The nanobody in this study covered an acidic, partly aromatic face of a DUF4926 domain-containing protein from the Bacillus cereus group. Strands there displayed phenylalanine, tyrosine and small hydrophobic side chains, bordered by loops rich in aspartate and glutamate. Every structure described here, and every gain, loss or tie, was calculated rather than measured.

Target: MFKIGDMVKVVRENQSGEIGEHNIDEGTIGKIVNVFVDEEFADGVCVTNFEVTFDEEPDNIYFEAGALILAE

Starting nanobody: QVQLVESGGGLVQAGGSLRLSCAASGRTFSKYTVGWFRQAQGKEREFVATIRSNGGRTYYTNSVKGRFTISRDDATNTVYLQMNSLKPEDTAIYYCAAVRYGGPFFGSSERLYIYWGQGTQVTVSS

Predicted complex (target, then binder):
Amino acid sequence: MFKIGDMVKVVRENQSGEIGEHNIDEGTIGKIVNVFVDEEFADGVCVTNFEVTFDEEPDNIYFEAGALILAE
Amino acid sequence: QVQLVESGGGLVQAGGSLRLSCAASGRTFSKYTVGWFRQAQGKEREFVATIRSNGGRTYYTNSVKGRFTISRDDATNTVYLQMNSLKPEDTAIYYCAAVRYGGPFFGSSERLYIYWGQGTQVTVSS
Repeated sequence: MFKIGDMVKVVRENQSGEIGEHNIDEGTIGKIVNVFVDEEFADGVCVTNFEVTFDEEPDNIYFEAGALILAE
Repeated sequence: QVQLVESGGGLVQAGGSLRLSCAASGRTFSKYTVGWFRQAQGKEREFVATIRSNGGRTYYTNSVKGRFTISRDDATNTVYLQMNSLKPEDTAIYYCAAVRYGGPFFGSSERLYIYWGQGTQVTVSS
């Protein structure tokens, strides 16, 4: 499970649903700055969300675990 | 920073219609998931509707399904909430909110939205 401070890489192949809605290129490295454990979404779906910051990107962006891998 | 400004609120008789607008300044809205929330006097703010970026998939709370339509016009950087068949219980301050979200689900919790507007009042008289 990812934690605050982890460096992560955006991946496309592990993402459920529609790919590319965040408009961050696959392979981009960011840092986790917040974790919302088991946050309830519509239809009662509970998923952990990760807030990720990227260099040169003014917005932090929310991802689910399946869209990220640990970066080296 | 992104600034959001709601407009289009007002007083309307039950059964009537209003269209709310949410305009963004400072950045292009097309990358954002945008939601509408509302807060009636003395109550907690509640989710109304959300529209995803790219592709425009939508989700509505049950009490507004079939009556409200959320839409977006990325060319004018604006999101709309068309409210038809209004009822007195729709009376509230309506807020738009935005976030960049890469997952497949519909964010219905206000914690999932980063940027917020100031609100616009909708009053439905019987």

Residues are numbered sequentially along each chain, not by an antibody scheme, and belong to the nanobody unless marked as the target's. At the start, CDR3 supplied most of the interface, with Arg100 and Gly102 hydrogen bonding to the backbone of target Tyr62. Each step was made on the working design, the best found up to that point.

## Step 1: Thr50Ile and Pro104Asn

Thr50Ile in CDR2 and Pro104Asn in CDR3 were together predicted to boost binding greatly, and both entered the working design. Position 50 had no steady target contact in either form. Pro104 had rested against target Ser16 and Glu64, whereas Asn104 hydrogen bonded to Glu64 through its backbone, which in proline has no NH to donate. Lys31 and Arg100 also gained hydrogen bonds to target Asn23. These polar contacts may explain the gain, though neither mutation was tested alone.

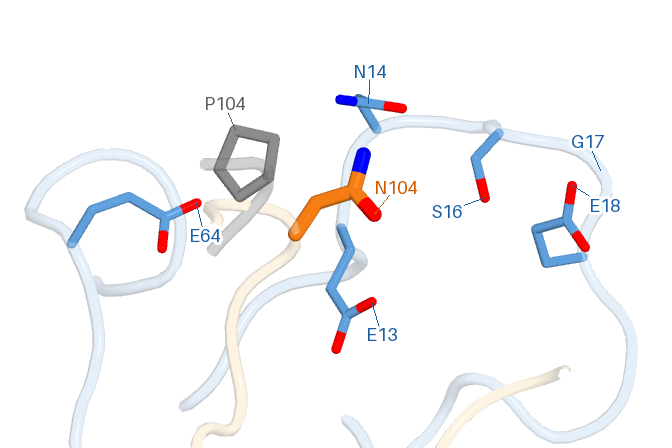
Pro104Asn, with the old side chain gray, the new one orange and target residues, including Ser16 and Glu64, blue. Throughout, dashed lines are the polar contacts of just the one model drawn; only those that persist from model to model count as bonds in the text.

## Step 2: Val99Tyr

With Val99Tyr in CDR3, the modelled interaction got weaker, so valine stayed. Both side chains lay against target Tyr62. Although some new packing appeared elsewhere, Lys31 and Arg100 lost their hydrogen bonds to target Asn23, suggesting that the bulky ring disturbed the neighboring fit.

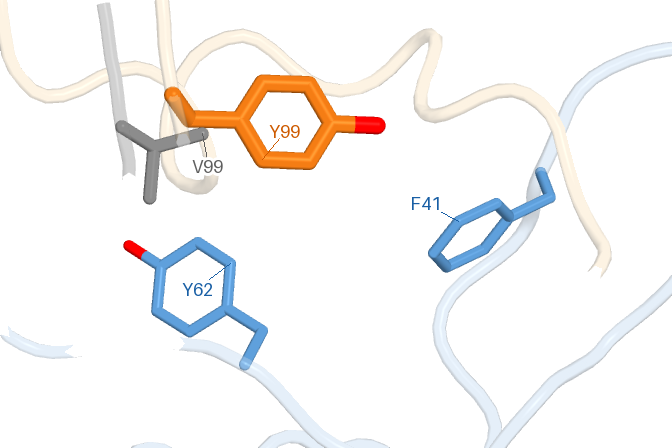
Val99Tyr beside target Phe41 and Tyr62.

## Step 3: Thr28Asp, Gly102Ile and Ser108Ala

Thr28Asp in CDR1, with Gly102Ile and Ser108Ala in CDR3, came out ahead in the prediction, and all three were kept. Ile102 preserved glycine's backbone bond to target Tyr62, added one to Glu64, and set its side chain against target Asn23, Ile61 and Phe63. The pose shifted, and Tyr101 and Phe105 made new contacts with target Glu64. Position 28 stayed clear of the target and position 108 only grazed it, so filling the partly hydrophobic space at 102 was the likeliest benefit.

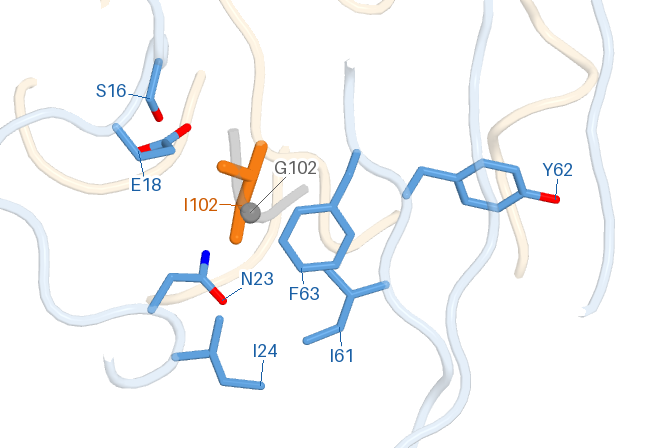
Gly102Ile among target Asn23, Ile61, Tyr62 and Phe63.

## Step 4: Tyr59Phe and Phe106Ile

The calculation disfavored Tyr59Phe in CDR2 combined with Phe106Ile in CDR3, and the pair was dropped. Ile106 retained a backbone hydrogen bond to target Glu40 but lost the ring's packing against Glu40 and Phe41. Position 59 gave up only a faint touch on target Phe41. The missing aromatic surface was a plausible cause, though the two effects could not be separated.

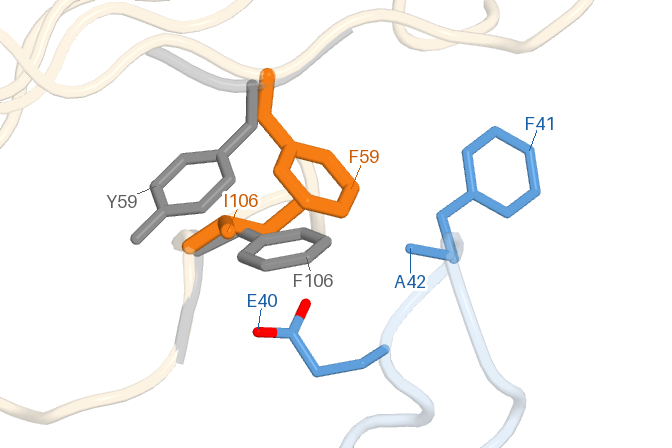
Phe106Ile and Tyr59Phe near target Glu40, Phe41 and Ala42.

## Step 5: Gly107Pro

Gly107Pro in CDR3 was predicted to be helpful and joined the working design. Positions 106 and 107 lost their backbone hydrogen bonds to target Glu40, but the proline ring settled against target Phe41. Tyr59 also came to lie on target Ala42 and Asp43, hydrogen bonding to the latter. Proline pairs well with aromatic rings and restricts the backbone, and either property may have helped.

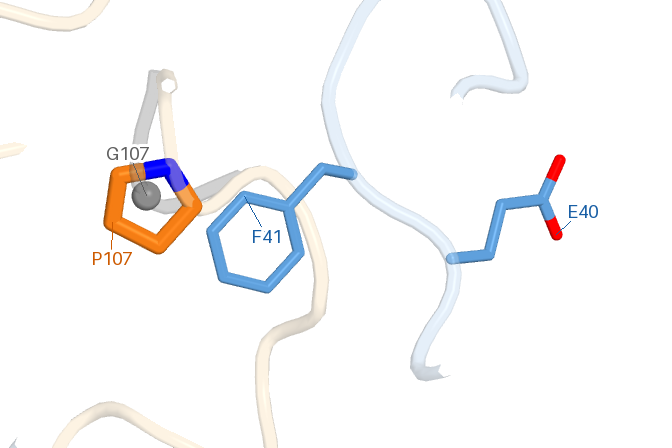
Gly107Pro next to target Glu40 and Phe41.

## Step 6: Arg27Lys

Arg27Lys in CDR1 left predicted binding about the same and was not adopted. Arginine had leaned on target Pro58 and formed a salt bridge with Asp59, while lysine held no lasting contact. That bridge apparently contributed little, as is common for exposed charge pairs.

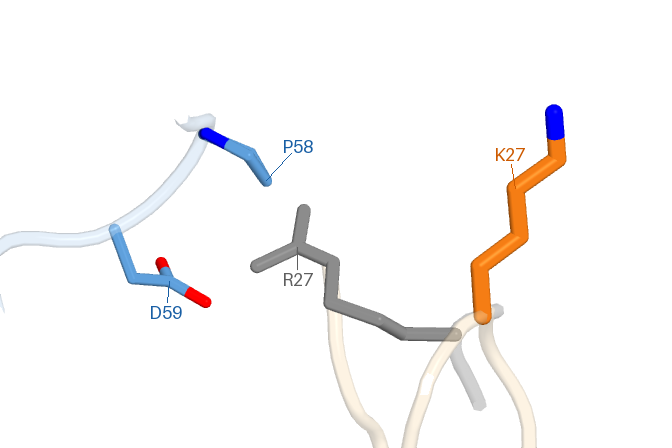
Arg27Lys by target Pro58 and Asp59.

## Step 7: Lys31Arg, Ile102Gly and Leu112Thr

Lys31Arg in CDR1, plus Ile102Gly and Leu112Thr in CDR3, was predicted to diminish binding, and the set was discarded. Arg31 kept lysine's hydrogen bonds to target Asn23. Gly102 lost all of isoleucine's packing and its backbone bond to target Glu64. Leu112 had spanned target Phe36, Glu39, Phe41 and Tyr62, but the smaller, polar threonine reached only Tyr62. Reduced hydrophobic contact probably outweighed a new salt bridge between Arg57 and target Glu21.

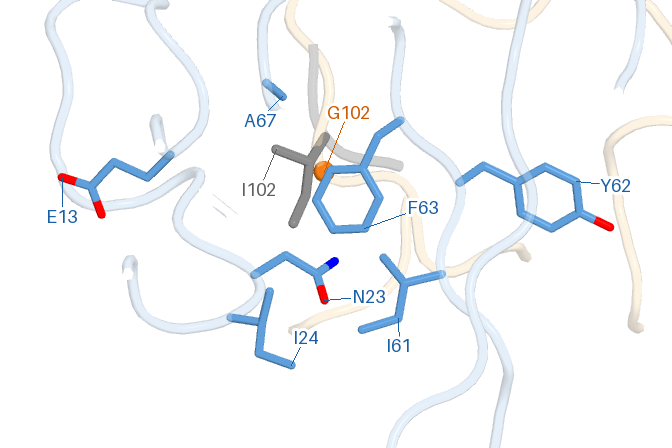
Ile102Gly with target Asn23, Ile61, Tyr62 and Phe63.

## Step 8: Ser30Arg and Leu112Gly

Ser30Arg in CDR1 and Leu112Gly in CDR3 came out far behind in the prediction and were rejected. The variant could not be placed reliably on the target, so its contacts were unknown. Ser30 had only brushed target Glu21, while Leu112 had covered an aromatic patch. Stripping the leucine side chain seemed the more likely cause, but the arginine could not be ruled out.

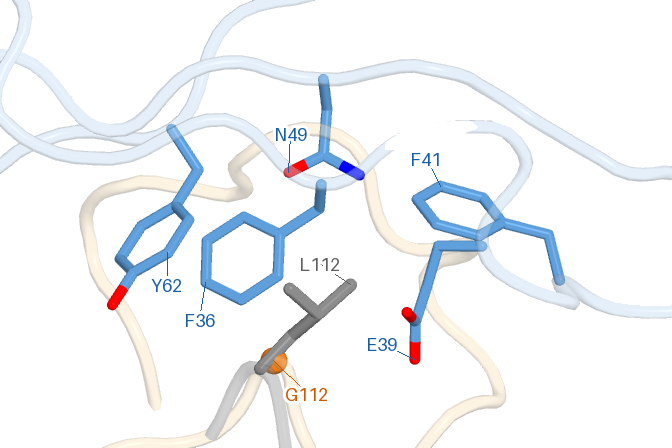
Leu112Gly, overlaid on the working design's pose, with target Phe36, Phe41 and Tyr62.

## Step 9: Arg100Ser and Tyr115Glu

The modelled interaction became much weaker with Arg100Ser and Tyr115Glu, both in CDR3, and neither was retained. Ser100 still touched target Ile61 and Tyr62 but lost arginine's salt bridge to Glu57 and hydrogen bonds to Asn23. Tyr115 had hydrogen bonded to target Asp59, where glutamate now brought two negative charges together. Both mutations made the binder more negative beside an acidic loop, which probably explained the size of the loss.

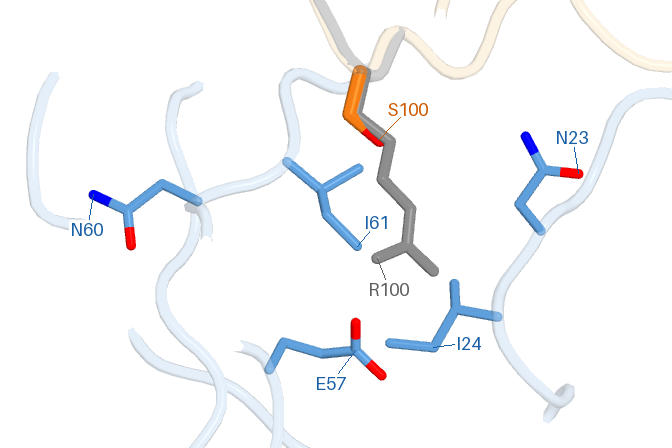
Arg100Ser near target Asn23, Glu57 and Ile61.

## Step 10: Arg57Ser and Leu112Ile

Arg57Ser in CDR2 with Leu112Ile in CDR3 was predicted to be harmless but brought no gain, so the working design stood. Arg57 had merely skimmed target Ser16, leaving serine little to lose. Ile112 gave up target Phe36 and Glu39 but stayed against Phe41 and Tyr62, suggesting that a similarly sized hydrophobic side chain could serve here.

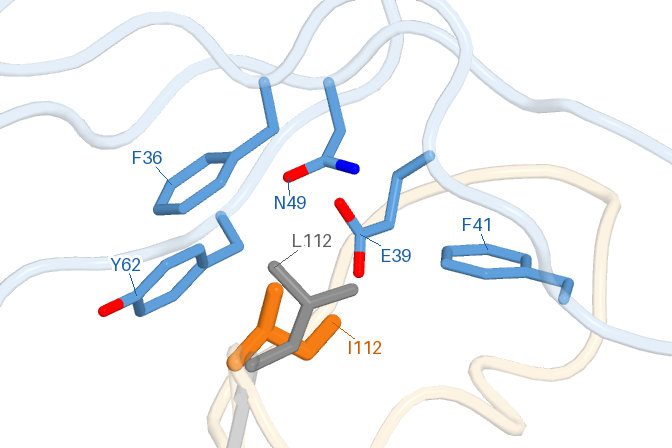
Leu112Ile facing target Phe36, Glu39, Phe41 and Tyr62.

## Step 11: Ala108Thr

The calculation was indifferent to Ala108Thr in CDR3, and alanine remained. Both residues sat against target Phe41 and Ala42. The site seemed to have room for threonine but offered no partner for its hydroxyl.

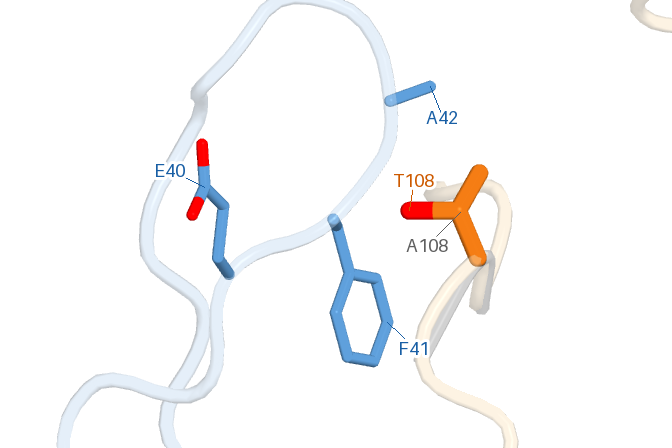
Ala108Thr alongside target Glu40, Phe41 and Ala42.

## Step 12: Asn54Gly and Ile102Gly

Asn54Gly in CDR2 and Ile102Gly in CDR3 were predicted to be harmful together and were set aside. Position 54 hardly reached target Glu21 before or after. Gly102 again lost the packing against target Asn23, Ile61 and Phe63, and both it and Phe105 lost backbone bonds to target Glu64. This pointed to isoleucine as both a filler and a support for the adjoining loop.

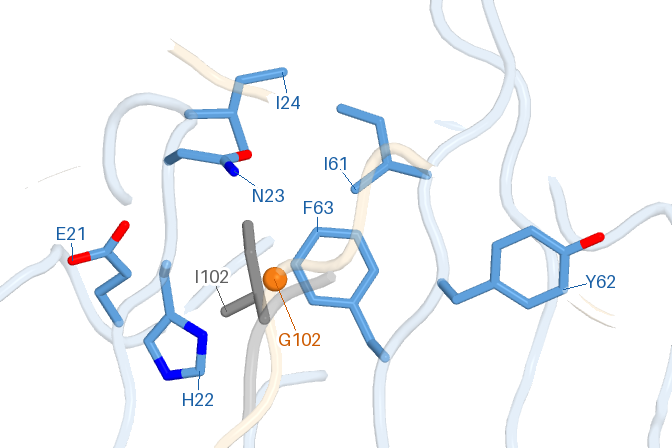
Ile102Gly amid target Asn23, Ile24, Ile61 and Phe63.

## Step 13: Arg27Lys, Arg57Ser and Leu112Ile

Combining Arg27Lys, Arg57Ser and Leu112Ile, one in each CDR, ended level in the prediction, and none was carried forward. Neither Lys27 nor Ser57 engaged the target, and Ile112 touched only target Tyr62. Threonine had made that same contact in step 7, so its reduced reach need not have caused the setback there.

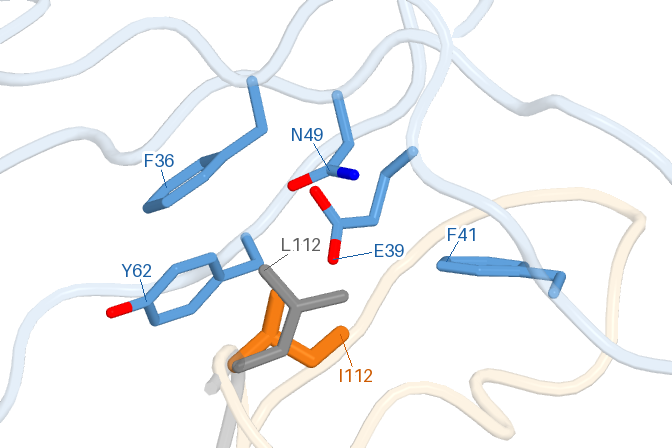
Leu112Ile with target Phe36, Phe41 and Tyr62.

## Step 14: Ser53Gly, Ile102Gly and Ala108Thr

Ser53Gly in CDR2, with Ile102Gly and Ala108Thr in CDR3, was disfavored by the calculation and abandoned. Gly53 lost serine's hydrogen bond to target Asn23, and Thr108 sat more loosely by target Phe41 and Ala42. Gly102 once more gave up its packing and its bond to target Glu64. Every return to glycine at 102 had fallen behind, which implicated that position, although other mutations always accompanied it.

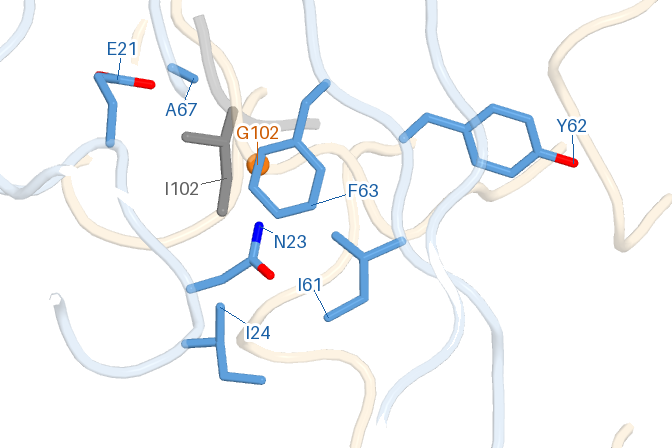
Ile102Gly opposite target Asn23, Ile61 and Phe63.

## Step 15: Arg100Lys

Arg100Lys in CDR3 was predicted to diminish binding, so arginine was kept. Lysine preserved the salt bridge to target Glu57 and the contacts with Ile61 and Tyr62, but lost the hydrogen bonds to the side chain and backbone of Asn23. Charge alone appeared insufficient, probably because arginine's broad guanidinium group can serve several acceptors at once.

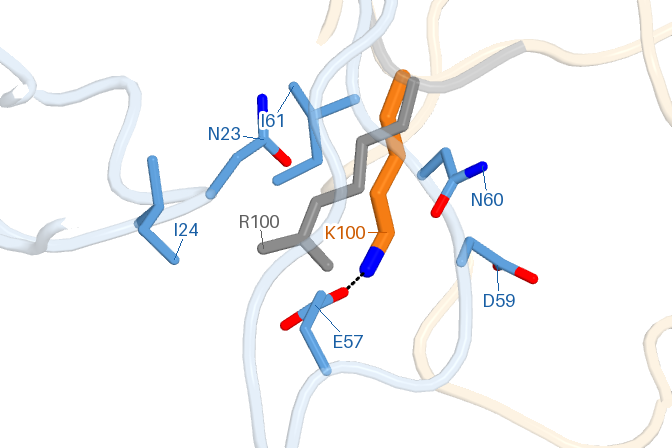
Arg100Lys between target Asn23, Glu57 and Ile61.

## Step 16: Arg57Ser, Arg100Leu and Ile102Val

With Arg57Ser in CDR2 and Arg100Leu and Ile102Val in CDR3, predicted binding fell sharply, and the variant was dropped. Ser57 again made no contact. Leu100 stayed against target Ile61 but could bond with neither Glu57 nor Asn23. Val102 kept its backbone bonds and its contact with target Phe63, while trading Asn23 and Ile61 for Ile19 and His22. Given steps 9 and 15, losing Arg100 was probably the main cost.

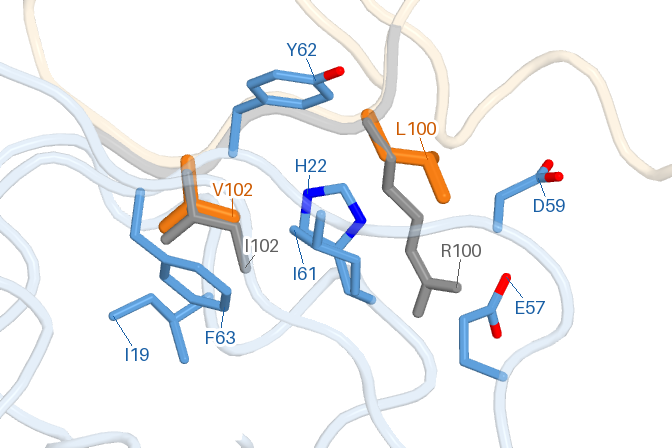
Ile102Val and Arg100Leu near target Ile19, His22, Glu57, Ile61 and Phe63.

## Step 17: Asn54Gly and Ile114Ser

Asn54Gly in CDR2 and Ile114Ser in CDR3 made little difference to the modelled interaction and were not taken up. Position 54 remained at the fringe, near target Glu21. Ser114 lost most of isoleucine's contact with target Asp59 and Tyr62, but Tyr32 and Arg100 gained contacts with Asp59, including a salt bridge from the arginine, which may have compensated.

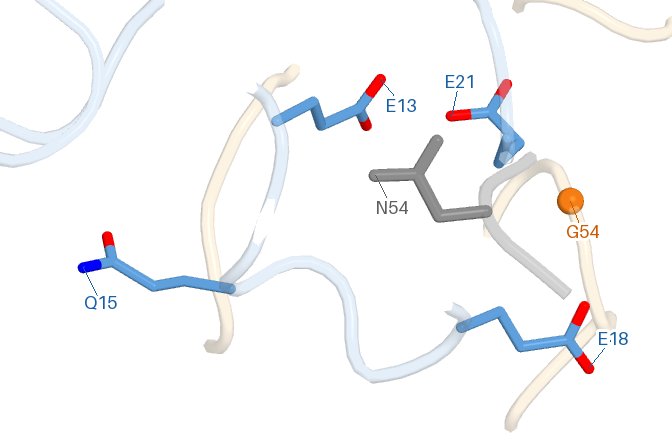
Asn54Gly near target Glu18 and Glu21.

## The final design

The best design was the one reached in step 5, carrying Thr28Asp, Thr50Ile, Gly102Ile, Pro104Asn, Gly107Pro and Ser108Ala. It came out far ahead of the start in the prediction, with a confidently modelled interface.

Final nanobody: QVQLVESGGGLVQAGGSLRLSCAASGRDFSKYTVGWFRQAQGKEREFVAIIRSNGGRTYYTNSVKGRFTISRDDATNTVYLQMNSLKPEDTAIYYCAAVRYIGNFFPASERLYIYWGQGTQVTVSS

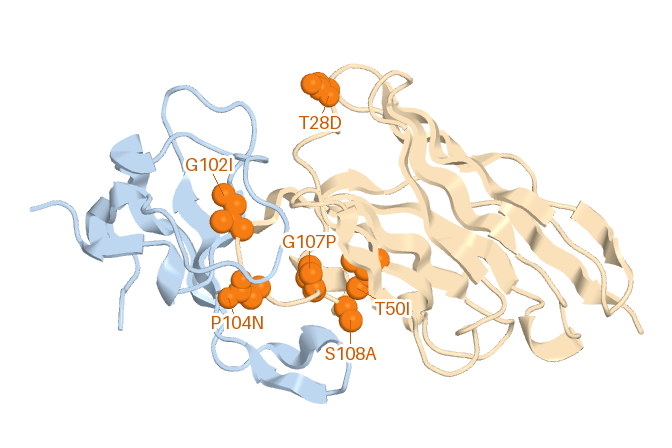
The final complex, with the target pale blue, the nanobody pale orange and side chains that differ from the start as orange spheres.

## What this target wants from a binder

The predictions favored a CDR3 whose backbone hydrogen bonded to target Tyr62 and Glu64. Position 100 needed arginine, which linked target Asn23 and Glu57, and position 102 did best with isoleucine against target Ile61 and Phe63. Asparagine at 104 offered a further backbone bond to Glu64, though its benefit was never isolated.

Over the aromatic patch of target Phe36, Phe41 and Tyr62, the calculations favored compact valine at 99, proline at 107 and leucine or isoleucine at 112, with phenylalanines retained at 105 and 106. Positions 27, 54, 57, 108 and 114 tolerated the substitutions tried in at least one setting.

The predictions argued against replacing Arg100, even with lysine, and against tyrosine at 99. From combined mutations, they also cautioned against glycine at 102 or 112 and an acidic side chain at 115, next to target Asp59.